User: How does a binder grip a surface where greasy side chains sit among charges and exposed backbone? The target is the bacterial endoribonuclease YbeY, and the binder is a nanobody.

Target: MSDADGSVEALVRCGIEATLRIEGALAPDVEVGVLVTDDDGIRKLSREYRGIDAPTDVLAFAMRDGVDADLNPEMLGDVVISTETAQRQADERGHPVEDEMGLLAVHATLHLLGYDHDDDSAGDLMEARQTAILAALKASDEWDACVAHGREVDRVVGRGE

Starting nanobody: EVQLLESGGGLVQPGGSLRLSCAASGRTSSIVYMGWFRQAPGKGREFVATIMMVLGVTYYGDSVKGRFTISRDNSKNTAYLQMNSLRAEDTAVYYCAAYAVPGASDDVIDLEDYWGQGTQVTVSS

The two are predicted to dock like this:
């Protein structure tokens, strides 16, 4: 369980970093936290902070827009993902869960960068950007490299090899 | 509004220990994270540790990993920083911080930060 969580965390972090690079926002002092949890964990956060007592696939807690951004310049925010919801969505869409994790990583990172949009045209822009990033990662074999990195973390952490 | 009351600072010898506390009041159910930053003379503010209040997940700065432990008691809306194996370079003013939800939110939650007054930690022989 924790070994699988470490592998998922590494995969998600790889996707986040690739997204930041493509968006021109990757820098040495930029950090994004990753929390891999299950439906129970993310449901508690959704209930407490959104007032919605149900699991969701991802939540993003953005910190860069705070009043004291100068006081905390190293943290962009945190991404929380439910592996259980991600697996169900991957099954429904007919693709590997790793691809679903990539989609959620790109989606959440764009939110942290301010693609949080309240109207239809802003939402269409974010969706188009998300689609373009995912296509670029696939075309460059970058996503395959992220998946391989995640498996390497799992081998080191989980198997003791 | 969130108010933070810090305690536990002081003078300690190298290798010693201190425990900082930070009690939150006000809109405490809106707090997602509590944590500490520190600022040594002539330096910028440095991240020390945070804890997610609901799930208890912890994050540490590289300089304190393995020596400091953050914890929380949700019944008291309080975070604790146990500082062990203290070194001269840990000397700083330690500021408690809280990151809270400002209101109703979607799946992207822009947090507001709140800060304590700071407490001095001095590590000296």
């Amino acid at each position: 369980m924790s070994d699988a969580d470490g592998s998922v965390e590494a995969l998600v972090r790889c996707g986040i970093e690739a997204t930041l690079r493509i968006e021109g926002a990757l820098a040495p002092d930029v950090e994004v936290g990753v929390l891999v949890t299950d439906d129970d964990g993310i449901r508690k956060l959704s209930r407490e902070y959104r007032g919605i007592d149900a699991p969701t696939d991802v939540l993003a807690f953005a910190m860069r827009d705070g009043v004291d951004a100068d006081l905390n310049p190293e943290m962009l925010g945190d991404v929380v993902i439910s592996t259980e919801t991600a697996q169900r969505q991957a099954d429904e869409r007919g693709h590997p869960v790793e691809d679903e994790m990539g989609l959620l990583a790109v989606h959440a990172t764009l939110h942290l960068l301010g693609y949080d949009h309240d109207d239809d045209s802003a939402g269409d822009l974010m969706e188009a950007r998300q689609t373009a990033i995912l296509a670029a990662l696939k075309a460059s074999d970058e996503w395959d490299a992220c998946v391989a990195h995640g498996r390497e973390v799992d081998r080191v952490v989980g198997r003791g090899e | 509004e969130v108010q933070l009351l810090e305690s536990g600072g002081g003078l300690v010898q190298p290798g010693g220990s201190l425990r900082l506390s930070c009690a939150a009041s006000g809109r405490t159910s809106s707090i997602v994270y509590m944590g500490w930053f520190r600022q040594a003379p002539g330096k910028g503010r440095e991240f020390v540790a945070t804890i997610m209040m609901v799930l208890g997940v912890t994050y540490y700065g590289d300089s304190v990993k393995g020596r400091f432990t953050i914890s929380r008691d949700n019944s008291k809306n309080t975070a604790y920083l146990q500082m062990n194996s203290l070194r001269a370079e840990d000397t700083a003013v330690y500021y408690c911080a809280a990151y809270a939800v400002p209101g109703a939110s979607d799946d992207v939650i822009d947090l507001e930060d709140y800060w304590g007054q700071g407490t001095q930690v001095t590590v000296s022989s």

Advisor: It has to cover the nonpolar patches without stranding polar groups. The site includes a helix carrying Leu45 and Tyr49, a strand around Phe61 and an acidic loop around Asp65. Numbering runs sequentially along each chain, with no antibody scheme. Every statement about binding here is a prediction drawn from a modeled interface, and the structures are computed too, not measured. Each variant makes swaps in the parent sequence, the best nanobody so far, and is compared with it.

User: What happens with L55M and D107T?

Advisor: The pair is predicted to diminish binding. In CDR2, Leu55 rests against the target's Gly41, Lys44 and Leu45, while Asp107 in CDR3 only grazes the target. The variant cannot be placed reliably, so neither swap can be singled out.

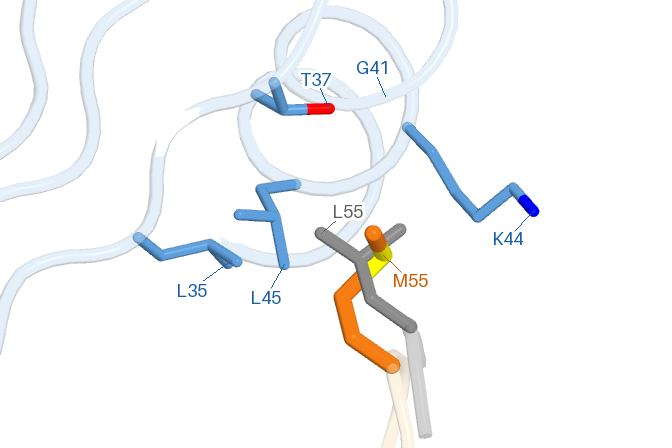
L55M near target Gly41, Lys44 and Leu45, with the old side chain gray, the new one orange and target residues blue. Here and below, any dashes link polar atoms that lie close in one sampled model; the text follows the consensus of the predictions, so the two can differ.

User: What about D110E?

Advisor: It is predicted to be neutral. This CDR3 aspartate lies near the target's Asp65, and the longer glutamate leaves the same like charges close together. The parent sequence stays.

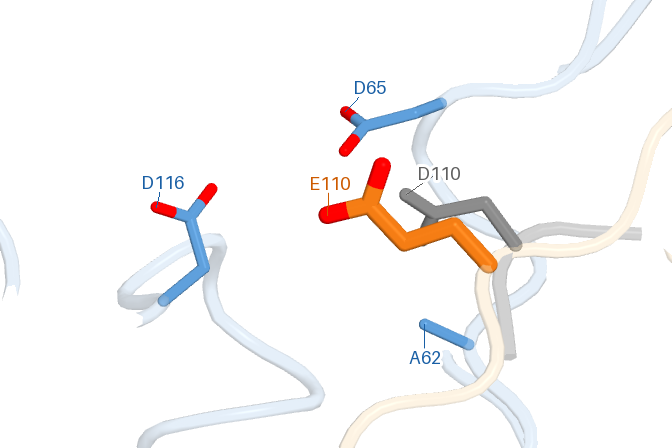
D110E near target Ala62, Asp65 and Asp116.

User: And V54A with Y59W, both in CDR2?

Advisor: Predicted binding is about unchanged, so neither is kept. Val54 lies against the target's Leu45, Glu48 and Tyr49; alanine retains Tyr49 and adds a backbone hydrogen bond to Lys44. Tyr59 has little contact, whereas tryptophan reaches the target's Met1 and Gly33. Gains and losses may cancel.

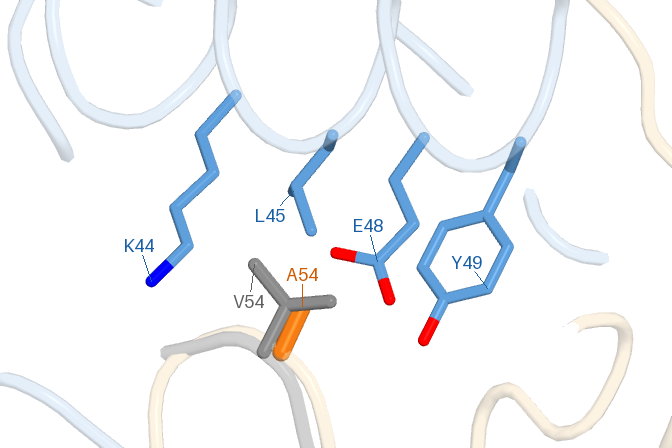
V54A near target Lys44, Leu45, Glu48 and Tyr49.

User: How do L55D and Y59G fare?

Advisor: Together they are predicted to be deleterious. No dependable arrangement of the complex emerges. Aspartate puts a charge where leucine covers the target's helix, and glycine may loosen CDR2, but either explanation is an inference.

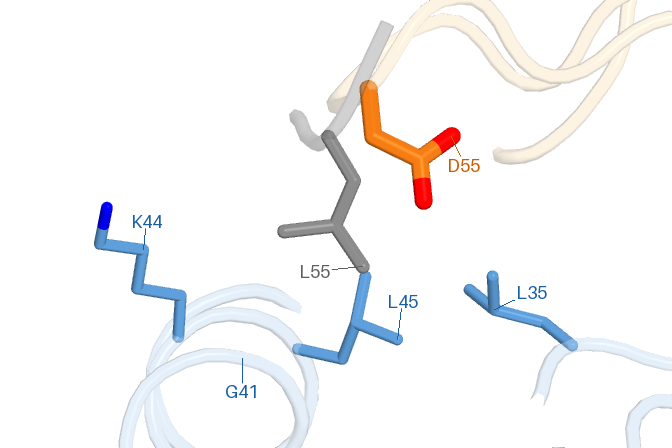
L55D near target Leu35, Gly41, Lys44 and Leu45.

User: What do M52V and V108I do?

Advisor: They are predicted to diminish binding. Met52 in CDR2 spans the target's Leu35 and Leu45, and Val108 in CDR3 touches its His111. Valine might fall short or isoleucine might crowd its neighbors; the model is too uncertain to say.

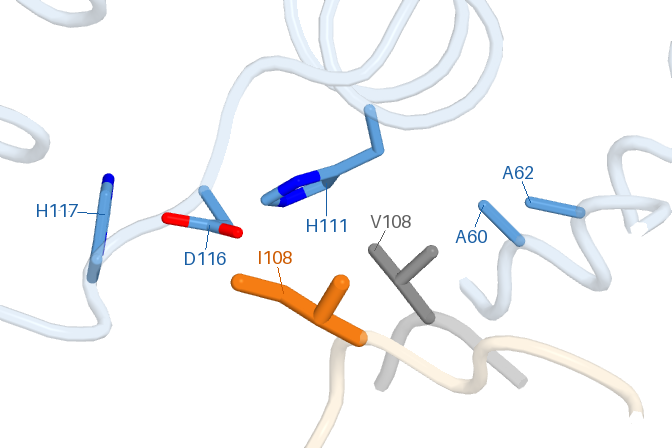
V108I near target Ala60, Ala62, His111 and His117.

User: What about V32L in CDR1?

Advisor: This swap is predicted to boost binding, and it enters the parent sequence. Leucine meets the same target rings as valine, Tyr49 and Phe61, perhaps filling the space more fully. The target's Met63 also trades contact with binder Tyr33 for binder Asp113.

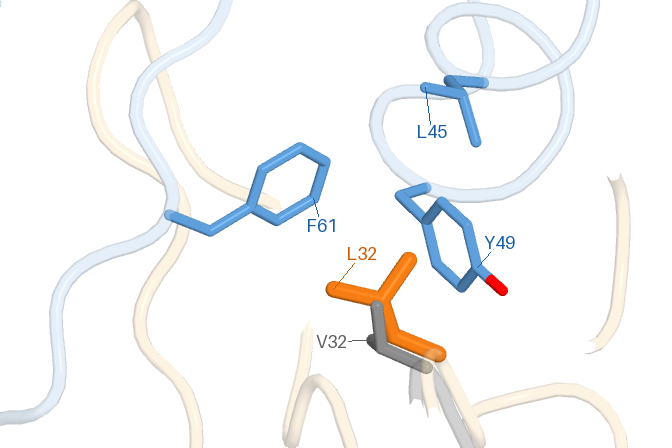
V32L near target Leu45, Tyr49 and Phe61.

User: And D107P with L111V in CDR3?

Advisor: The combination is predicted to be beneficial, so both carry forward. Where Asp107 makes only glancing contact, proline settles against the target's His111 and His117. Val111 keeps leucine's contacts with target Phe61 and Met63 and its backbone pairing with Ala62, adding another with Arg64. Binder Asp106 exchanges a backbone hydrogen bond to target Arg50 for a salt bridge. The loop may sit better against the strand, though the credit cannot be divided.

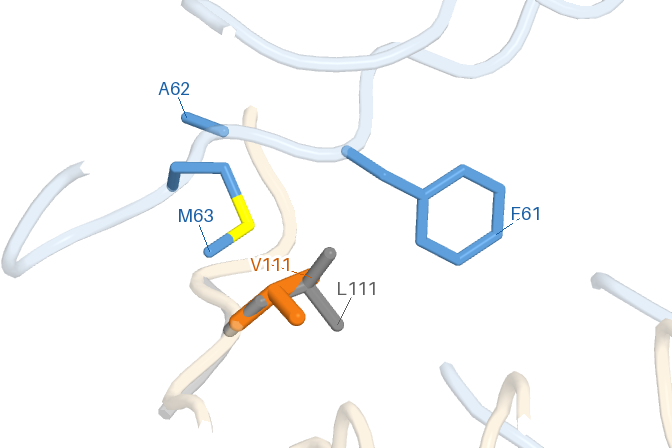
L111V near target Phe61, Ala62 and Met63.

User: What does L32Q do?

Advisor: It is predicted to be deleterious. Glutamine keeps the target's Phe61 but loses Tyr49. It hydrogen bonds to target Asp78, while binder Tyr33 loses its own bond to that residue. A polar amide apparently serves this aromatic patch less well than a hydrocarbon.

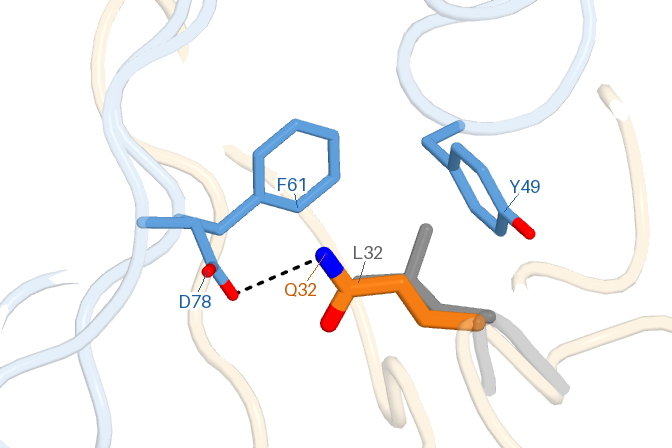
L32Q near target Tyr49, Phe61 and Asp78.

User: How about V54A with V111L?

Advisor: These are predicted to diminish binding sharply, and the complex has no trustworthy model. Alanine trims a contact with the target's helix, while leucine reverses a swap beside its strand. Both residues appear in earlier well-modeled designs, so context seems to matter.

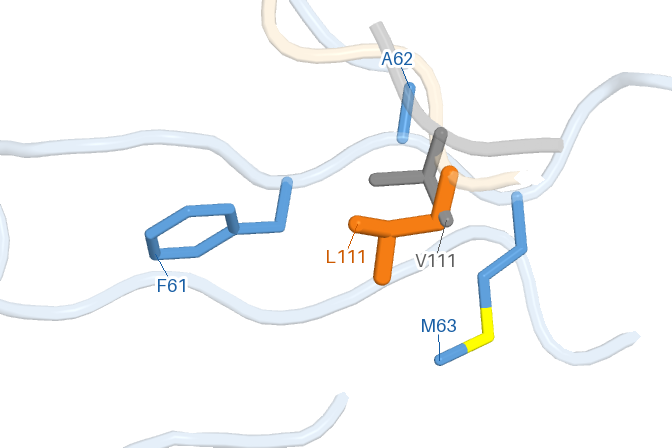
V111L near target Phe61, Ala62 and Met63.

User: And L32V with V54A?

Advisor: This pair is predicted to be strongly deleterious. The nanobody's position on the target is unresolved. Both swaps shrink side chains that touch the target's Tyr49, which could leave that ring poorly covered.

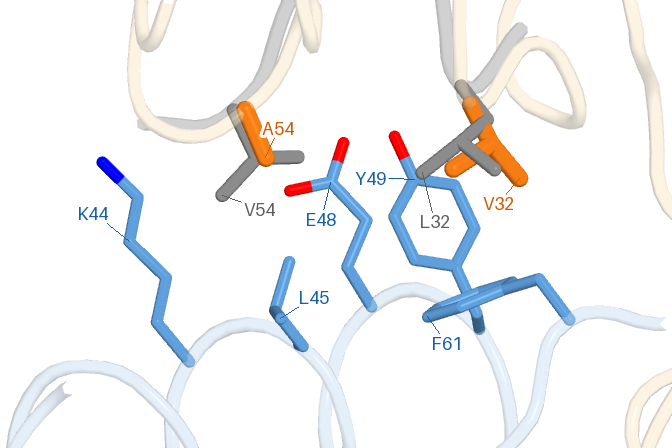
V54A and L32V near target Lys44, Leu45, Glu48, Tyr49 and Phe61.

User: What about L32V with P102R?

Advisor: The variant is predicted to boost binding and becomes the parent sequence. Val32 touches target Tyr49 and Phe61, as leucine does. In CDR3, Pro102 has no lasting contact, but arginine hydrogen bonds to the backbone of target Asp65, bringing positive charge to an acidic loop. Binder Pro107 gains contact with target Val58 and backbone pairing with Ala60, although binder Val111 leaves Phe61. Arginine is a plausible contributor, but it is not tested alone.

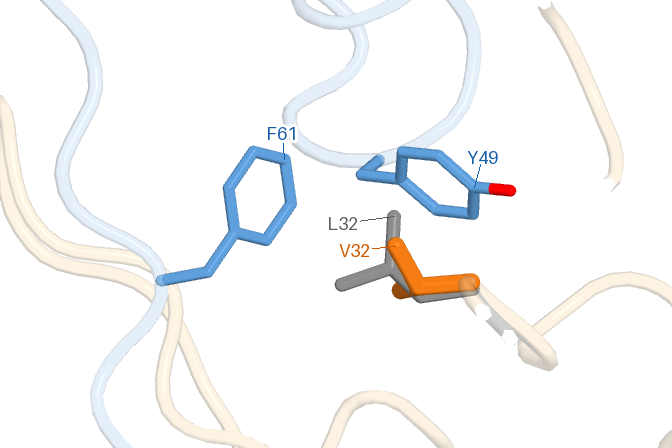
L32V near target Tyr49 and Phe61.

User: What follows from Y33D and V111Y?

Advisor: A large drop in binding is predicted. Tyr33 in CDR1 lies against the target's Met63 and hydrogen bonds to its Asp78; aspartate instead confronts Asp78 with a like charge. Tyr111 makes its own bond to Asp78 and spreads over target Phe61 and Gly77, yet binder Arg102 and Asp113 lose their bonds to the backbone of Asp65 and Val67. Repulsion, bulk or both could outweigh the added contacts.

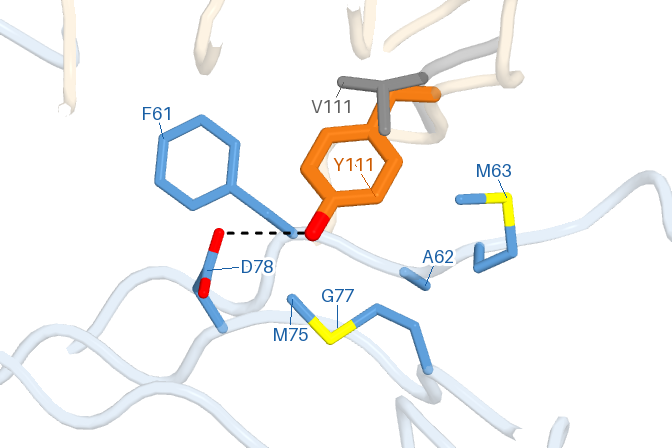
V111Y near target Phe61, Ala62, Met63, Gly77 and Asp78.

User: And R102I with D113N in CDR3?

Advisor: They are predicted to be neutral, leaving the parent sequence in place. Isoleucine replaces arginine's hydrogen bond with packing against target Arg64. Asparagine gives up aspartate's bonds to the backbone of target Val67 and Asp68 and rests on Met63. This loop seems to accept either kind of contact.

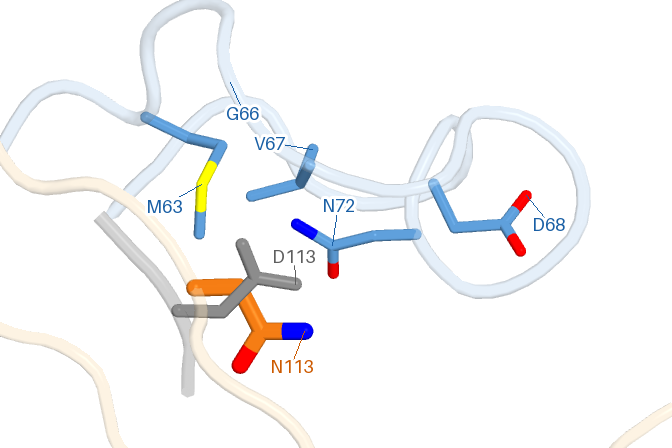
D113N near target Met63, Gly66, Val67 and Asp68.

User: What does L55F do?

Advisor: It is predicted to be highly deleterious. The ring keeps target Gly41 and Leu45, loses Lys44 and reaches Leu35, which binder Val57 no longer touches. Binder Arg102 and Asp113 also lose hydrogen bonds to the acidic loop. The bulkier side chain may shift the whole nanobody.

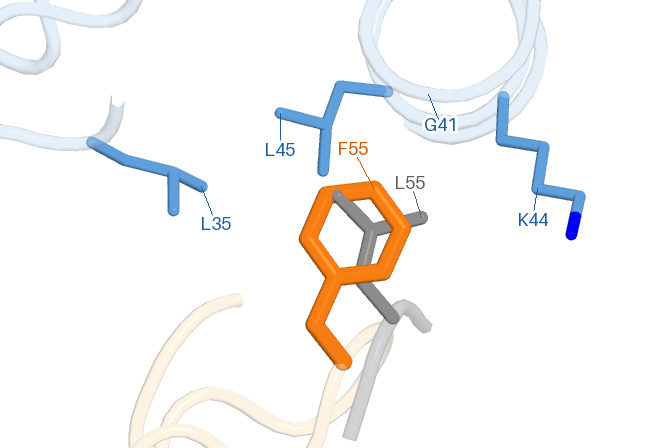
L55F near target Leu35, Gly41, Lys44 and Leu45.

User: How do S29L and D106N fare?

Advisor: They are predicted to diminish binding. Ser29 in CDR1 skims target Glu48 and Tyr49, and leucine finds no stable partner. Asn106 reduces the salt bridge with target Arg50 to a hydrogen bond, and binder Arg102 and Asp113 again lose bonds. The missing charge is a plausible cause, though two swaps are involved.

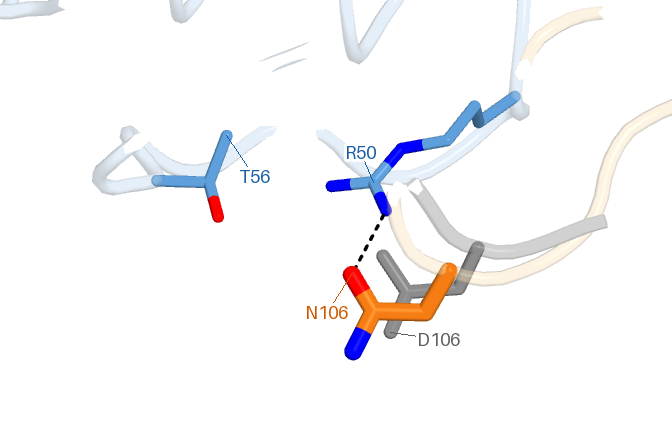
D106N near target Arg50 and Thr56.

User: What about L55V and D113G?

Advisor: The prediction is deleterious. The shorter valine holds only Leu45 of leucine's partners on the target helix. Glycine loses the bonds to target Val67 and Asp68 and just brushes Asp65. Contact thins in both regions, so either could be responsible.

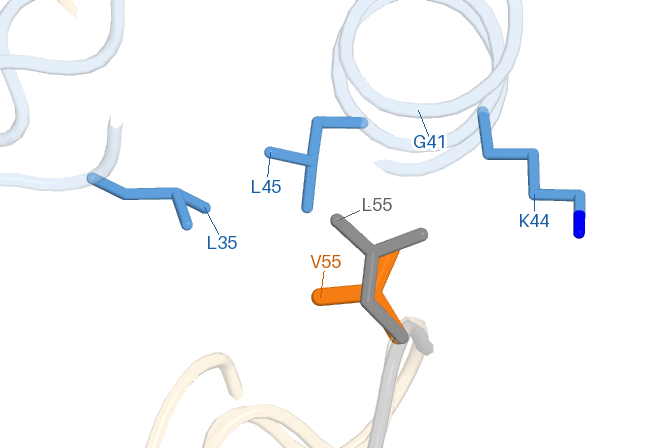
L55V near target Leu35, Gly41, Lys44 and Leu45.

User: And D106L?

Advisor: On its own, it is predicted to diminish binding. Leucine cannot form the salt bridge and hardly meets target Arg50, while neighboring Pro107 in the binder loses target Val58 and its pairing with Ala60. Together with the asparagine variant, this suggests that a negative charge helps anchor CDR3.

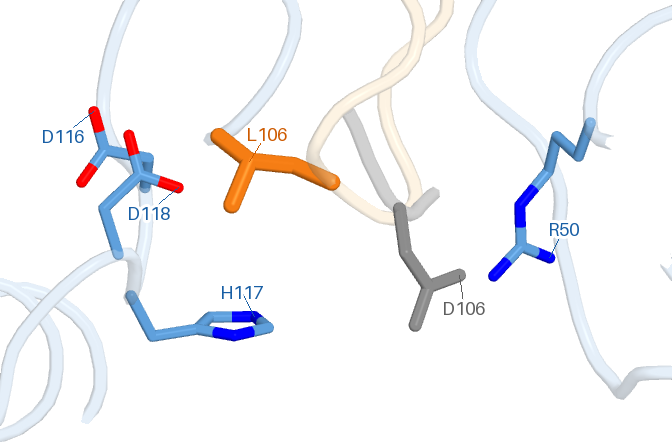
D106L near target Arg50, Asp116, His117 and Asp118.

User: What happens with A104P and P107V in CDR3?

Advisor: Binding is predicted to diminish greatly. Ala104 lightly touches target Tyr49 and Arg50, whereas proline makes no consistent contact. Val107 keeps target Val58 and the Ala60 pairing but loses His111, and binder Ile109 leaves Tyr49. Moving a proline may reshape the loop, as these contact changes alone hardly explain so large an effect.

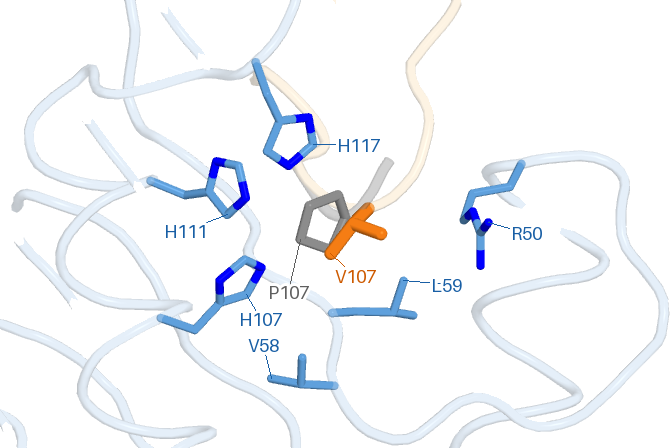
P107V near target Arg50, Val58, His111 and His117.

User: Which design is best overall?

Advisor: The one carrying P102R, D107P and L111V, with position 32 back at valine. It is predicted to bind far better than the start, with a confidently modeled interface.

Best nanobody: EVQLLESGGGLVQPGGSLRLSCAASGRTSSIVYMGWFRQAPGKGREFVATIMMVLGVTYYGDSVKGRFTISRDNSKNTAYLQMNSLRAEDTAVYYCAAYAVRGASDPVIDVEDYWGQGTQVTVSS

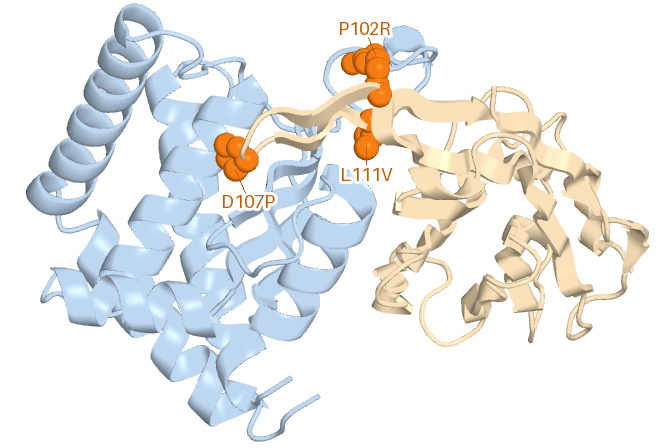
The whole complex, with the target pale blue, the binder pale orange and side chains that differ from the start as orange spheres.

User: So what does this target want from a binder?

Advisor: The predictions favor well-fitted nonpolar side chains over the target's helix and Phe61: valine or leucine at binder position 32, with Met52, Val54 and Leu55. Every variant replacing Leu55 fares worse, though only phenylalanine is tested alone. Binder Tyr33 supplies a ring for target Met63 and a hydroxyl for Asp78.

In CDR3, they favor Pro107, Ile109 and Val111 pairing backbone to backbone with the target's strand at Ala60 and Ala62, and a negative Asp106 facing its Arg50. Binder Arg102 and Asp113 hydrogen bond to the acidic loop, but appear replaceable as a pair.

The predictions disfavor glutamine at binder position 32, phenylalanine at 55 and losing the charge at 106. On evidence from paired swaps, they also argue against Asp33 with Tyr111, Pro104 with Val107, and Ala54 alongside changes at 32 or 111.